The target is glutaredoxin from Magnoliopsida: MAMNKAKELVSTNPVVVFSKTSCPFCVKVKQLLNQLGAKYTTVELDTEKDGGEIQSALHEWTGQRTVPNVFIGGNHIGGCDKTTGMHQEGKLVPLLADAGAVASASASA

The starting nanobody, numbered sequentially along its chain: QLQLVESGGGLVQAGGSMRLSCAASRNTGFMLLGWHRQAPGKQRELVAKIERGVTDYADSVKGRFTISRDNTKNTVYLQMNSLKVEDTAVYYCAAENINVGVTYWGQGTQVTVSS

Computed backbone of the complex, before any changes:
Amino acid sequence: MAMNKAKELVSTNPVVVFSKTSCPFCVKVKQLLNQLGAKYTTVELDTEKDGGEIQSALHEWTGQRTVPNVFIGGNHIGGCDKTTGMHQEGKLVPLLADAGAVASASASA
Amino acid sequence: QLQLVESGGGLVQAGGSMRLSCAASRNTGFMLLGWHRQAPGKQRELVAKIERGVTDYADSVKGRFTISRDNTKNTVYLQMNSLKVEDTAVYYCAAENINVGVTYWGQGTQVTVSS
Repeated sequence: MAMNKAKELVSTNPVVVFSKTSCPFCVKVKQLLNQLGAKYTTVELDTEKDGGEIQSALHEWTGQRTVPNVFIGGNHIGGCDKTTGMHQEGKLVPLLADAGAVASASASA
Repeated sequence: QLQLVESGGGLVQAGGSMRLSCAASRNTGFMLLGWHRQAPGKQRELVAKIERGVTDYADSVKGRFTISRDNTKNTVYLQMNSLKVEDTAVYYCAAENINVGVTYWGQGTQVTVSS
């Protein structure tokens, strides 16, 4: 069941990026997370057998139909603009640290 | 899949001590971790919980039990001191993602306290 699968992925992984391999904004979010040294799980909806059903479940659950669709610690963050905006506000690294996705918060932020 | 495996249970004399361990198959640092127990014929009850270093205990175990965690081993512990016959139960490890509202349980480990 796609809804249960989406909730399991989100609830048991510190960071989940629902993505498509052809998506430039998905690449941008992954690059930001890589720059921050964050551990994250990627779900490539364009290669998943039930990817369309998962995307529909995410839309029903969160209101967001688009990728990237980012979750941290079970919290719905949003897409590329929201994720990068939270970083610019100094809020992303603390969330990643709280989820255990980074070893410590950067003091130079 | 997140898997939780309890260990360390067994038989112990009243007044004794025992340490339970719960190993998680992946990082649970972002989750609410806890120990619950179920005595024969009774409902499962919360014993201890920990979230970001903040602990809470059932009144019946305060001062005797200590929950702690080791993030490097993805393991949560329950140190049980001054054990009583009333502490006899199956002890279950739990991990909850409060943001999603899902709880994951271990298989349980038997603790038997003899007089």

All structures and binding outcomes here are computed predictions, and none comes from an assay.

## Mutant 1: Thr103

What does p.Thr103Glu do in the binder's CDR3?

Prediction: The mutant underperforms the starting design badly in silico. Thr103 has no steady target contact, yet with glutamate the binder cannot be placed reliably. The added charge may be responsible, but the contacts do not explain the loss. The starting design remains the incumbent, the best so far.

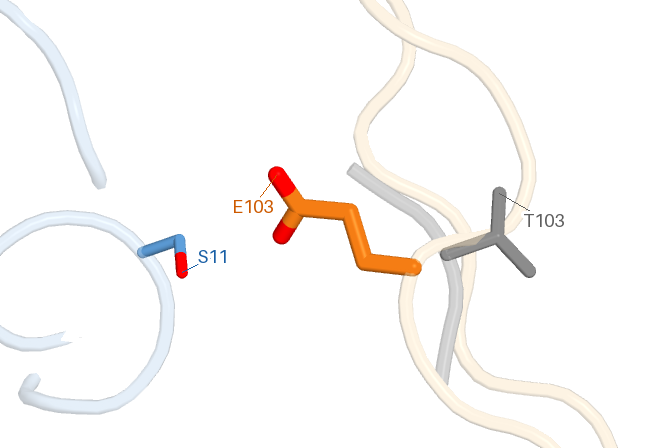
Replacement p.Thr103Glu is overlaid on the earlier pose, with the old side chain gray, the new one orange and target Ser11 blue. The close-ups each come from a single predicted structure, whose polar contacts are dashed; the description keeps to bonds found in a majority of the models.

## Mutant 2: Arg52

Does exchanging one positive residue for another matter, as in CDR2's p.Arg52Lys?

Prediction: Predicted affinity is essentially unchanged, and the incumbent stays. Arginine rests against target Asp98, whereas lysine only grazes it, suggesting that close packing here contributes little.

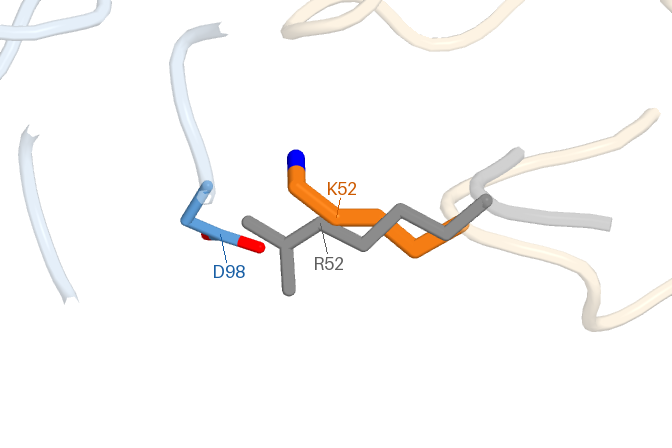
Replacement p.Arg52Lys is shown with target Asp98.

## Mutant 3: Asn97 and Tyr104

How does CDR3 respond to p.Asn97Leu with p.Tyr104Gln?

Prediction: Predicted affinity falls steeply. In the incumbent, Asn97 hydrogen-bonds to the backbone of target Ser11 and Gly73, while Tyr104 bonds to target Ser11 and lies against Thr12. The mutant has no dependable pose. Leucine's side chain cannot hydrogen-bond and glutamine lacks a ring, so either replacement could be responsible.

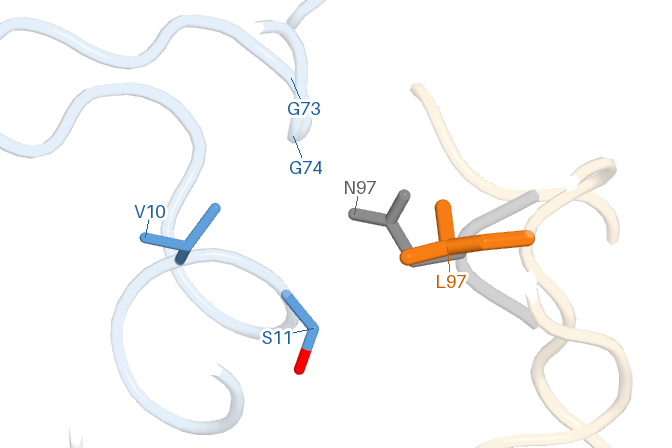
Replacement p.Asn97Leu is overlaid on the earlier pose, near target Ser11 and Gly73.

## Mutant 4: Gly29

What follows from adding a methyl group to CDR1 with p.Gly29Ala?

Prediction: The mutant outperforms the incumbent in silico and takes its place. Glycine brushes target Asp98, and alanine brushes both Asp98 and Gly100. With contacts this light, the benefit may come from alanine restricting the loop's flexibility.

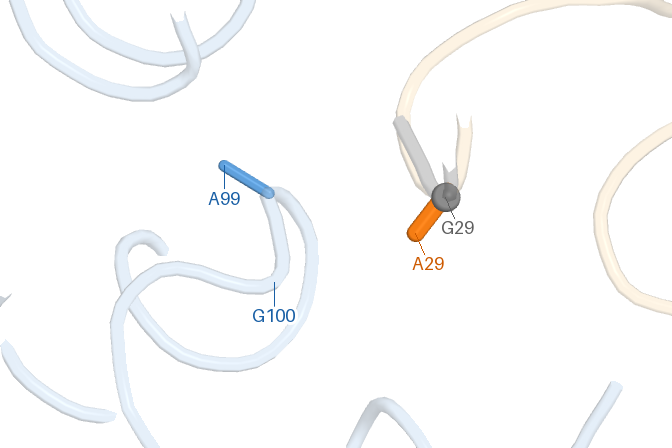
Replacement p.Gly29Ala appears beside target Ala99 and Gly100.

## Mutant 5: Asn97

What if binder position 97 shrinks but stays polar, through p.Asn97Ser?

Prediction: The predicted effect is strongly negative. No convincing complex emerges. Serine can hydrogen-bond, but is probably too short to bridge the backbone of target Ser11 and Gly73 as asparagine does.

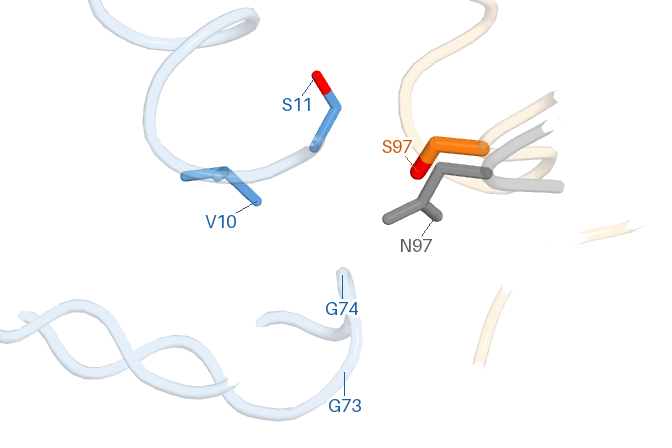
Replacement p.Asn97Ser is drawn with target Val10, Ser11, Gly73 and Gly74.

## Mutant 6: Glu51

How does p.Glu51Tyr, trading an acid for an aromatic ring in CDR2, fare?

Prediction: Predicted affinity rises, making this mutant the incumbent. Neither residue holds a steady contact with the target, so contacts offer no explanation. An indirect effect on loop shape or overall charge is possible.

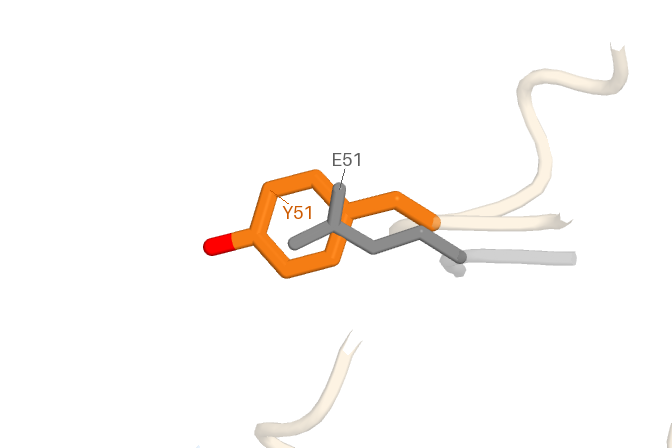
Replacement p.Glu51Tyr has no target residue near enough to draw.

## Mutant 7: Phe30

What happens when p.Phe30Lys puts a charge into CDR1?

Prediction: Predicted affinity falls sharply. The phenylalanine ring nestles against target Thr12, Asn13, Pro14, Gly73 and Ala99, and with lysine the binder's placement becomes uncertain. A flexible, charged chain probably cannot replace a flat, nonpolar surface where these separate stretches of the target meet.

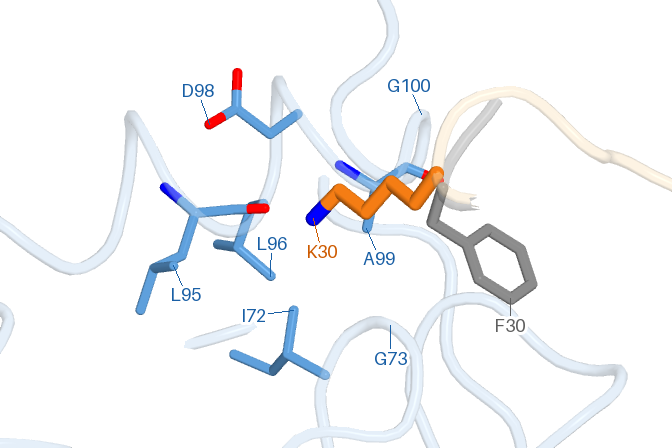
Replacement p.Phe30Lys is overlaid on the earlier pose, near target Gly73, Asp98 and Ala99.

## Mutant 8: Phe30

And what of arginine, with its flat guanidinium group, in p.Phe30Arg?

Prediction: This mutant underperforms by a wide margin in silico. Phenylalanine's packing gives way to an unreliable pose. Taken with lysine, this suggests that the site around target Pro14 and Ala99 accommodates a positive charge poorly, even a planar one.

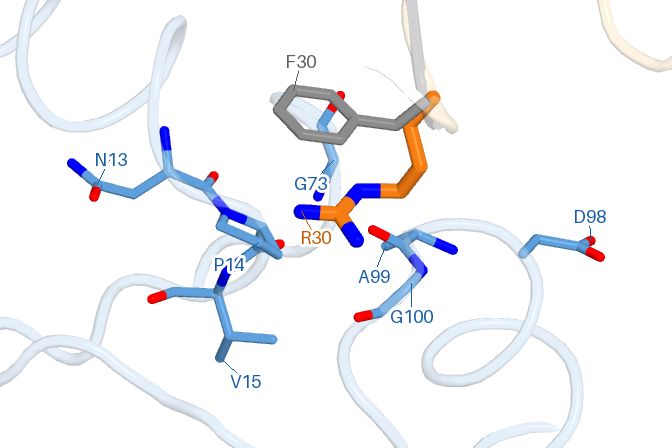
Replacement p.Phe30Arg is overlaid on the earlier pose, near target Asn13, Pro14 and Ala99.

## Mutant 9: Arg52 and Val102

What comes of pairing p.Arg52Lys in CDR2 with p.Val102Ile in CDR3?

Prediction: The predicted effect is positive, and both replacements enter the incumbent. Binder Ile102 lightly touches target Lys7 and Ser11, where valine has no steady contact. Lysine loosens the contact with target Asp98, and binder Asn27 stops resting on target Pro14. Since p.Arg52Lys alone is neutral in an earlier background, the larger isoleucine is the likelier contributor, though it is never tested separately.

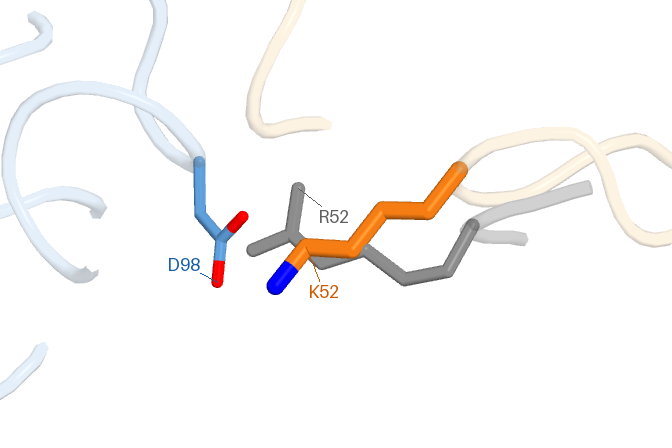
Replacement p.Arg52Lys appears beside target Asp98.

## Mutant 10: Asn97 and Tyr104

Where does the binder rank with p.Asn97His and p.Tyr104Asn?

Prediction: It underperforms the incumbent heavily in silico. The incumbent's Tyr104 now hydrogen-bonds to target Glu8 and Ser11 and lies against both, as well as Thr12. The mutant yields no trustworthy pose. Asparagine may lack tyrosine's reach, and histidine may disrupt the bonds from binder position 97 to the target backbone, but this pair cannot separate those effects.

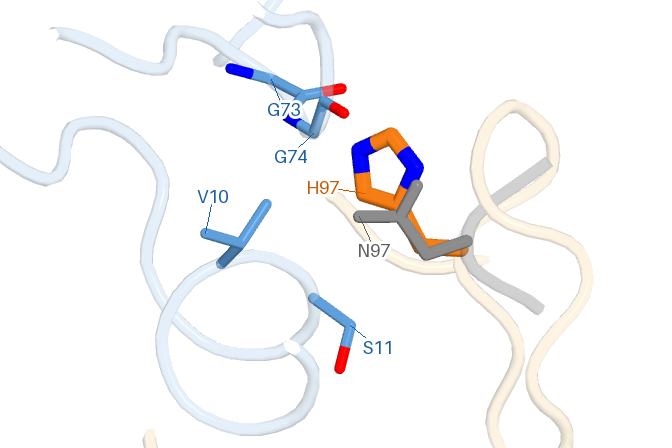
Replacement p.Asn97His is shown with target Val10, Ser11, Gly73 and Gly74.

## Mutant 11: Tyr104

What does the single binder replacement p.Tyr104Leu do?

Prediction: Predicted affinity falls a long way. Leucine keeps the contact with target Thr12 but loses tyrosine's packing and hydrogen bonds at Glu8 and Ser11. Binder Ile102 settles more firmly against target Ser11 without making up the loss. This polar helix surface seems to need more than hydrophobic bulk.

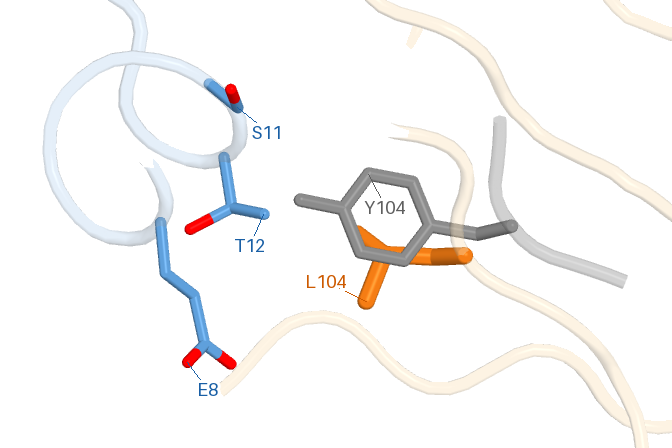
Replacement p.Tyr104Leu is drawn with target Glu8, Ser11 and Thr12.

## Mutant 12: Val100

What difference does one extra carbon make in CDR3, with p.Val100Ile?

Prediction: The predicted effect is large and negative. Both side chains meet target Ser11, Trp61 and Gly74, but isoleucine exchanges the contact with Lys7 for one with Val10. Binder Asn99 also switches from packing against target Asn75 to hydrogen-bonding with it. The extra bulk may displace a snugly fitted loop, although these shifts do not clearly explain so large a loss.

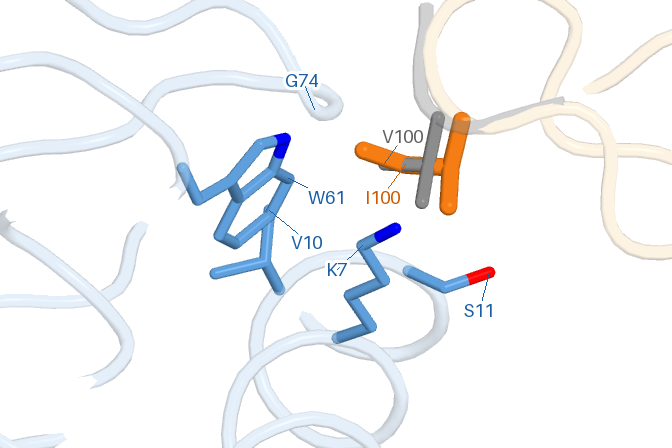
Replacement p.Val100Ile appears among target Lys7, Val10, Ser11, Trp61 and Gly74.

## Mutant 13: Lys52 and Val54

How does CDR2 take to smaller residues, through p.Lys52Gly and p.Val54Ser?

Prediction: The mutant greatly underperforms in silico. Lysine's faint contact with target Asp98 disappears, and position 54 has no steady contact before or after. Binder Asn27 regains its packing against target Pro14. These changes explain little, and either replacement might instead alter the loop's conformation.

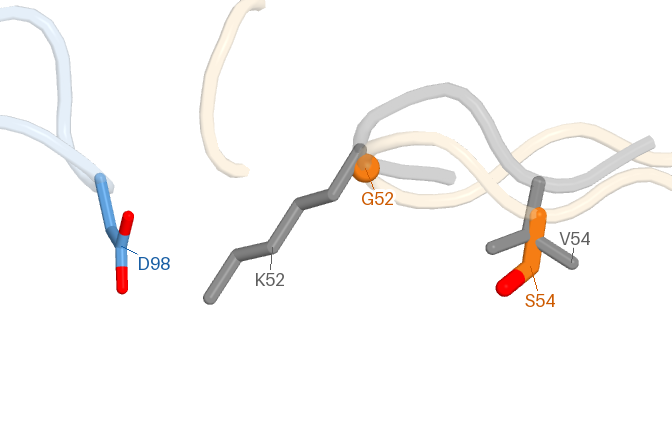
Replacements p.Lys52Gly and p.Val54Ser are shown with target Asp98.

## Mutant 14: Asn27 and Met31

What results from p.Asn27Phe together with p.Met31Val in CDR1?

Prediction: There is a steep fall in predicted affinity. The incumbent's Asn27 hydrogen-bonds to the backbone of target Gly100, and its Met31 skims target Ser11. The mutant cannot be positioned with confidence. Phenylalanine cannot supply that bond, and branched valine may reshape the loop, so the cause remains open.

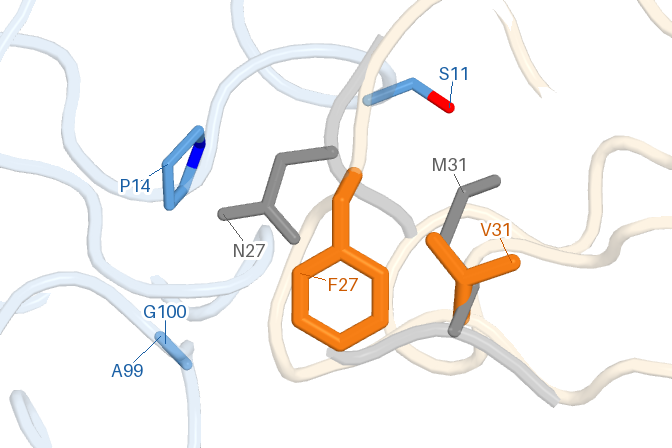
Replacements p.Asn27Phe and p.Met31Val are overlaid on the earlier pose, near target Ser11, Pro14, Ala99 and Gly100.

## Mutant 15: Val100 and Ile102

What if CDR3 becomes more polar, with p.Val100Gln and p.Ile102Gln?

Prediction: The predicted effect is severely negative. Binder Val100 sits against target Lys7, Ser11, Trp61 and Gly74, whereas binder Ile102 makes only glancing contacts. With glutamines, no reliable arrangement appears. Losing a compact nonpolar group beside target Trp61 is a plausible cause, though neither replacement is isolated.

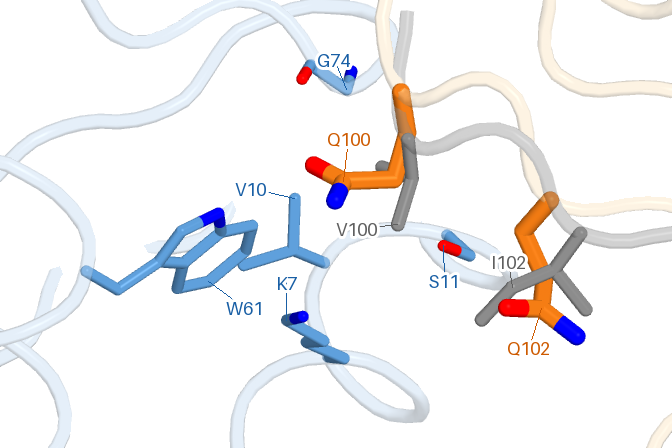
Replacements p.Val100Gln and p.Ile102Gln appear near target Lys7, Ser11 and Trp61.

## Mutant 16: Asn99

Does the ranking change with p.Asn99Tyr in CDR3?

Prediction: Predicted affinity holds about level, so the incumbent keeps asparagine. Tyrosine still lies against target Gly74 and Asn75 but gives up the hydrogen bond to the Gly73 backbone, and binder Val100 loses contact with target Gly74. Either those interactions matter little or the ring compensates for them.

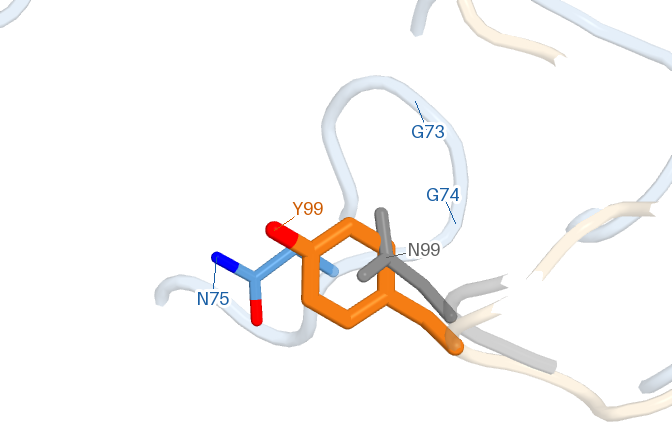
Replacement p.Asn99Tyr is drawn with target Gly73, Gly74 and Asn75.

## Mutant 17: Asn97

How does p.Asn97His behave with binder Tyr104 left in place?

Prediction: The mutant underperforms drastically in silico. Its pose is uncertain, where asparagine bonds to the backbone of target Ser11 and Gly73. Histidine has hydrogen-bonding atoms, but its bulkier ring probably presents them in an unsuitable geometry.

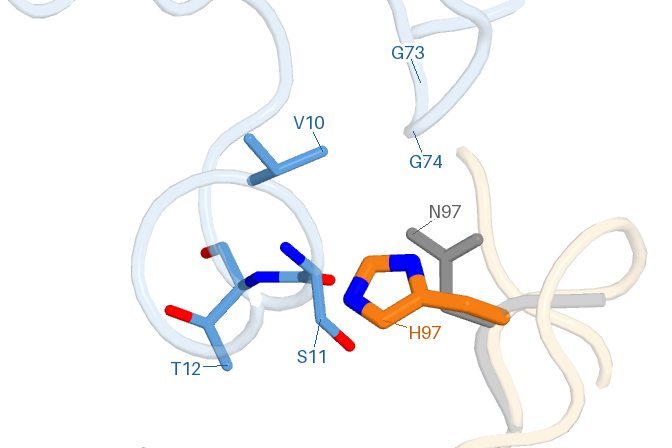
Replacement p.Asn97His is overlaid on the earlier pose, near target Ser11, Thr12 and Gly73.

## What the predictions favor

The best design overall is mutant 9, carrying p.Gly29Ala, p.Glu51Tyr, p.Arg52Lys and p.Val102Ile: QLQLVESGGGLVQAGGSMRLSCAASRNTAFMLLGWHRQAPGKQRELVAKIYKGVTDYADSVKGRFTISRDNTKNTVYLQMNSLKVEDTAVYYCAAENINVGITYWGQGTQVTVSS

It far outperforms the starting design in silico, and its interface is modelled with moderate confidence.

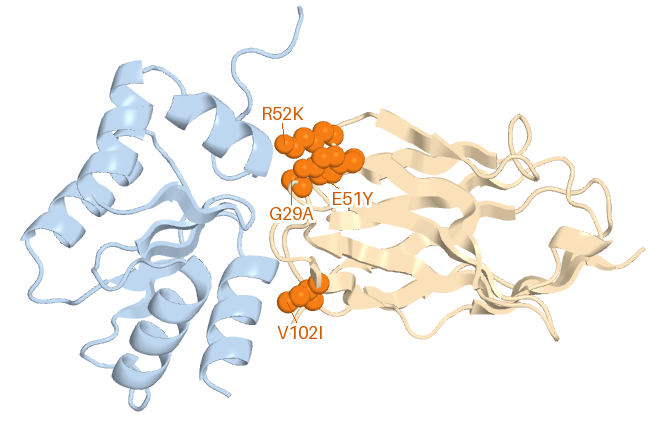
The final complex shows the target in pale blue and the binder in pale orange, with side chains that differ from the start as orange spheres.

The predictions favor an interface carried by four binder residues. Phe30 supplies a nonpolar ring against target Pro14, Gly73 and Ala99. Asn97 offers an amide that bridges the backbone of target Ser11 and Gly73. Val100 fits a small hydrophobic group beside target Trp61, and Tyr104 brings a ring and hydroxyl to the target helix at Glu8, Ser11 and Thr12.

Around them, binder Arg26, Asn27 and Asn99 hydrogen-bond to target Asn13, Gly100 and Gly73, respectively, and binder position 99 also tolerates tyrosine. The predicted gains lie at or beyond the interface's edge, with binder Ala29, Tyr51, and Ile102 paired with Lys52.

In the binder, the predictions argue against positive charge at 30, leucine, serine or histidine at 97, even the modest extra bulk of isoleucine at 100, and giving up tyrosine at 104.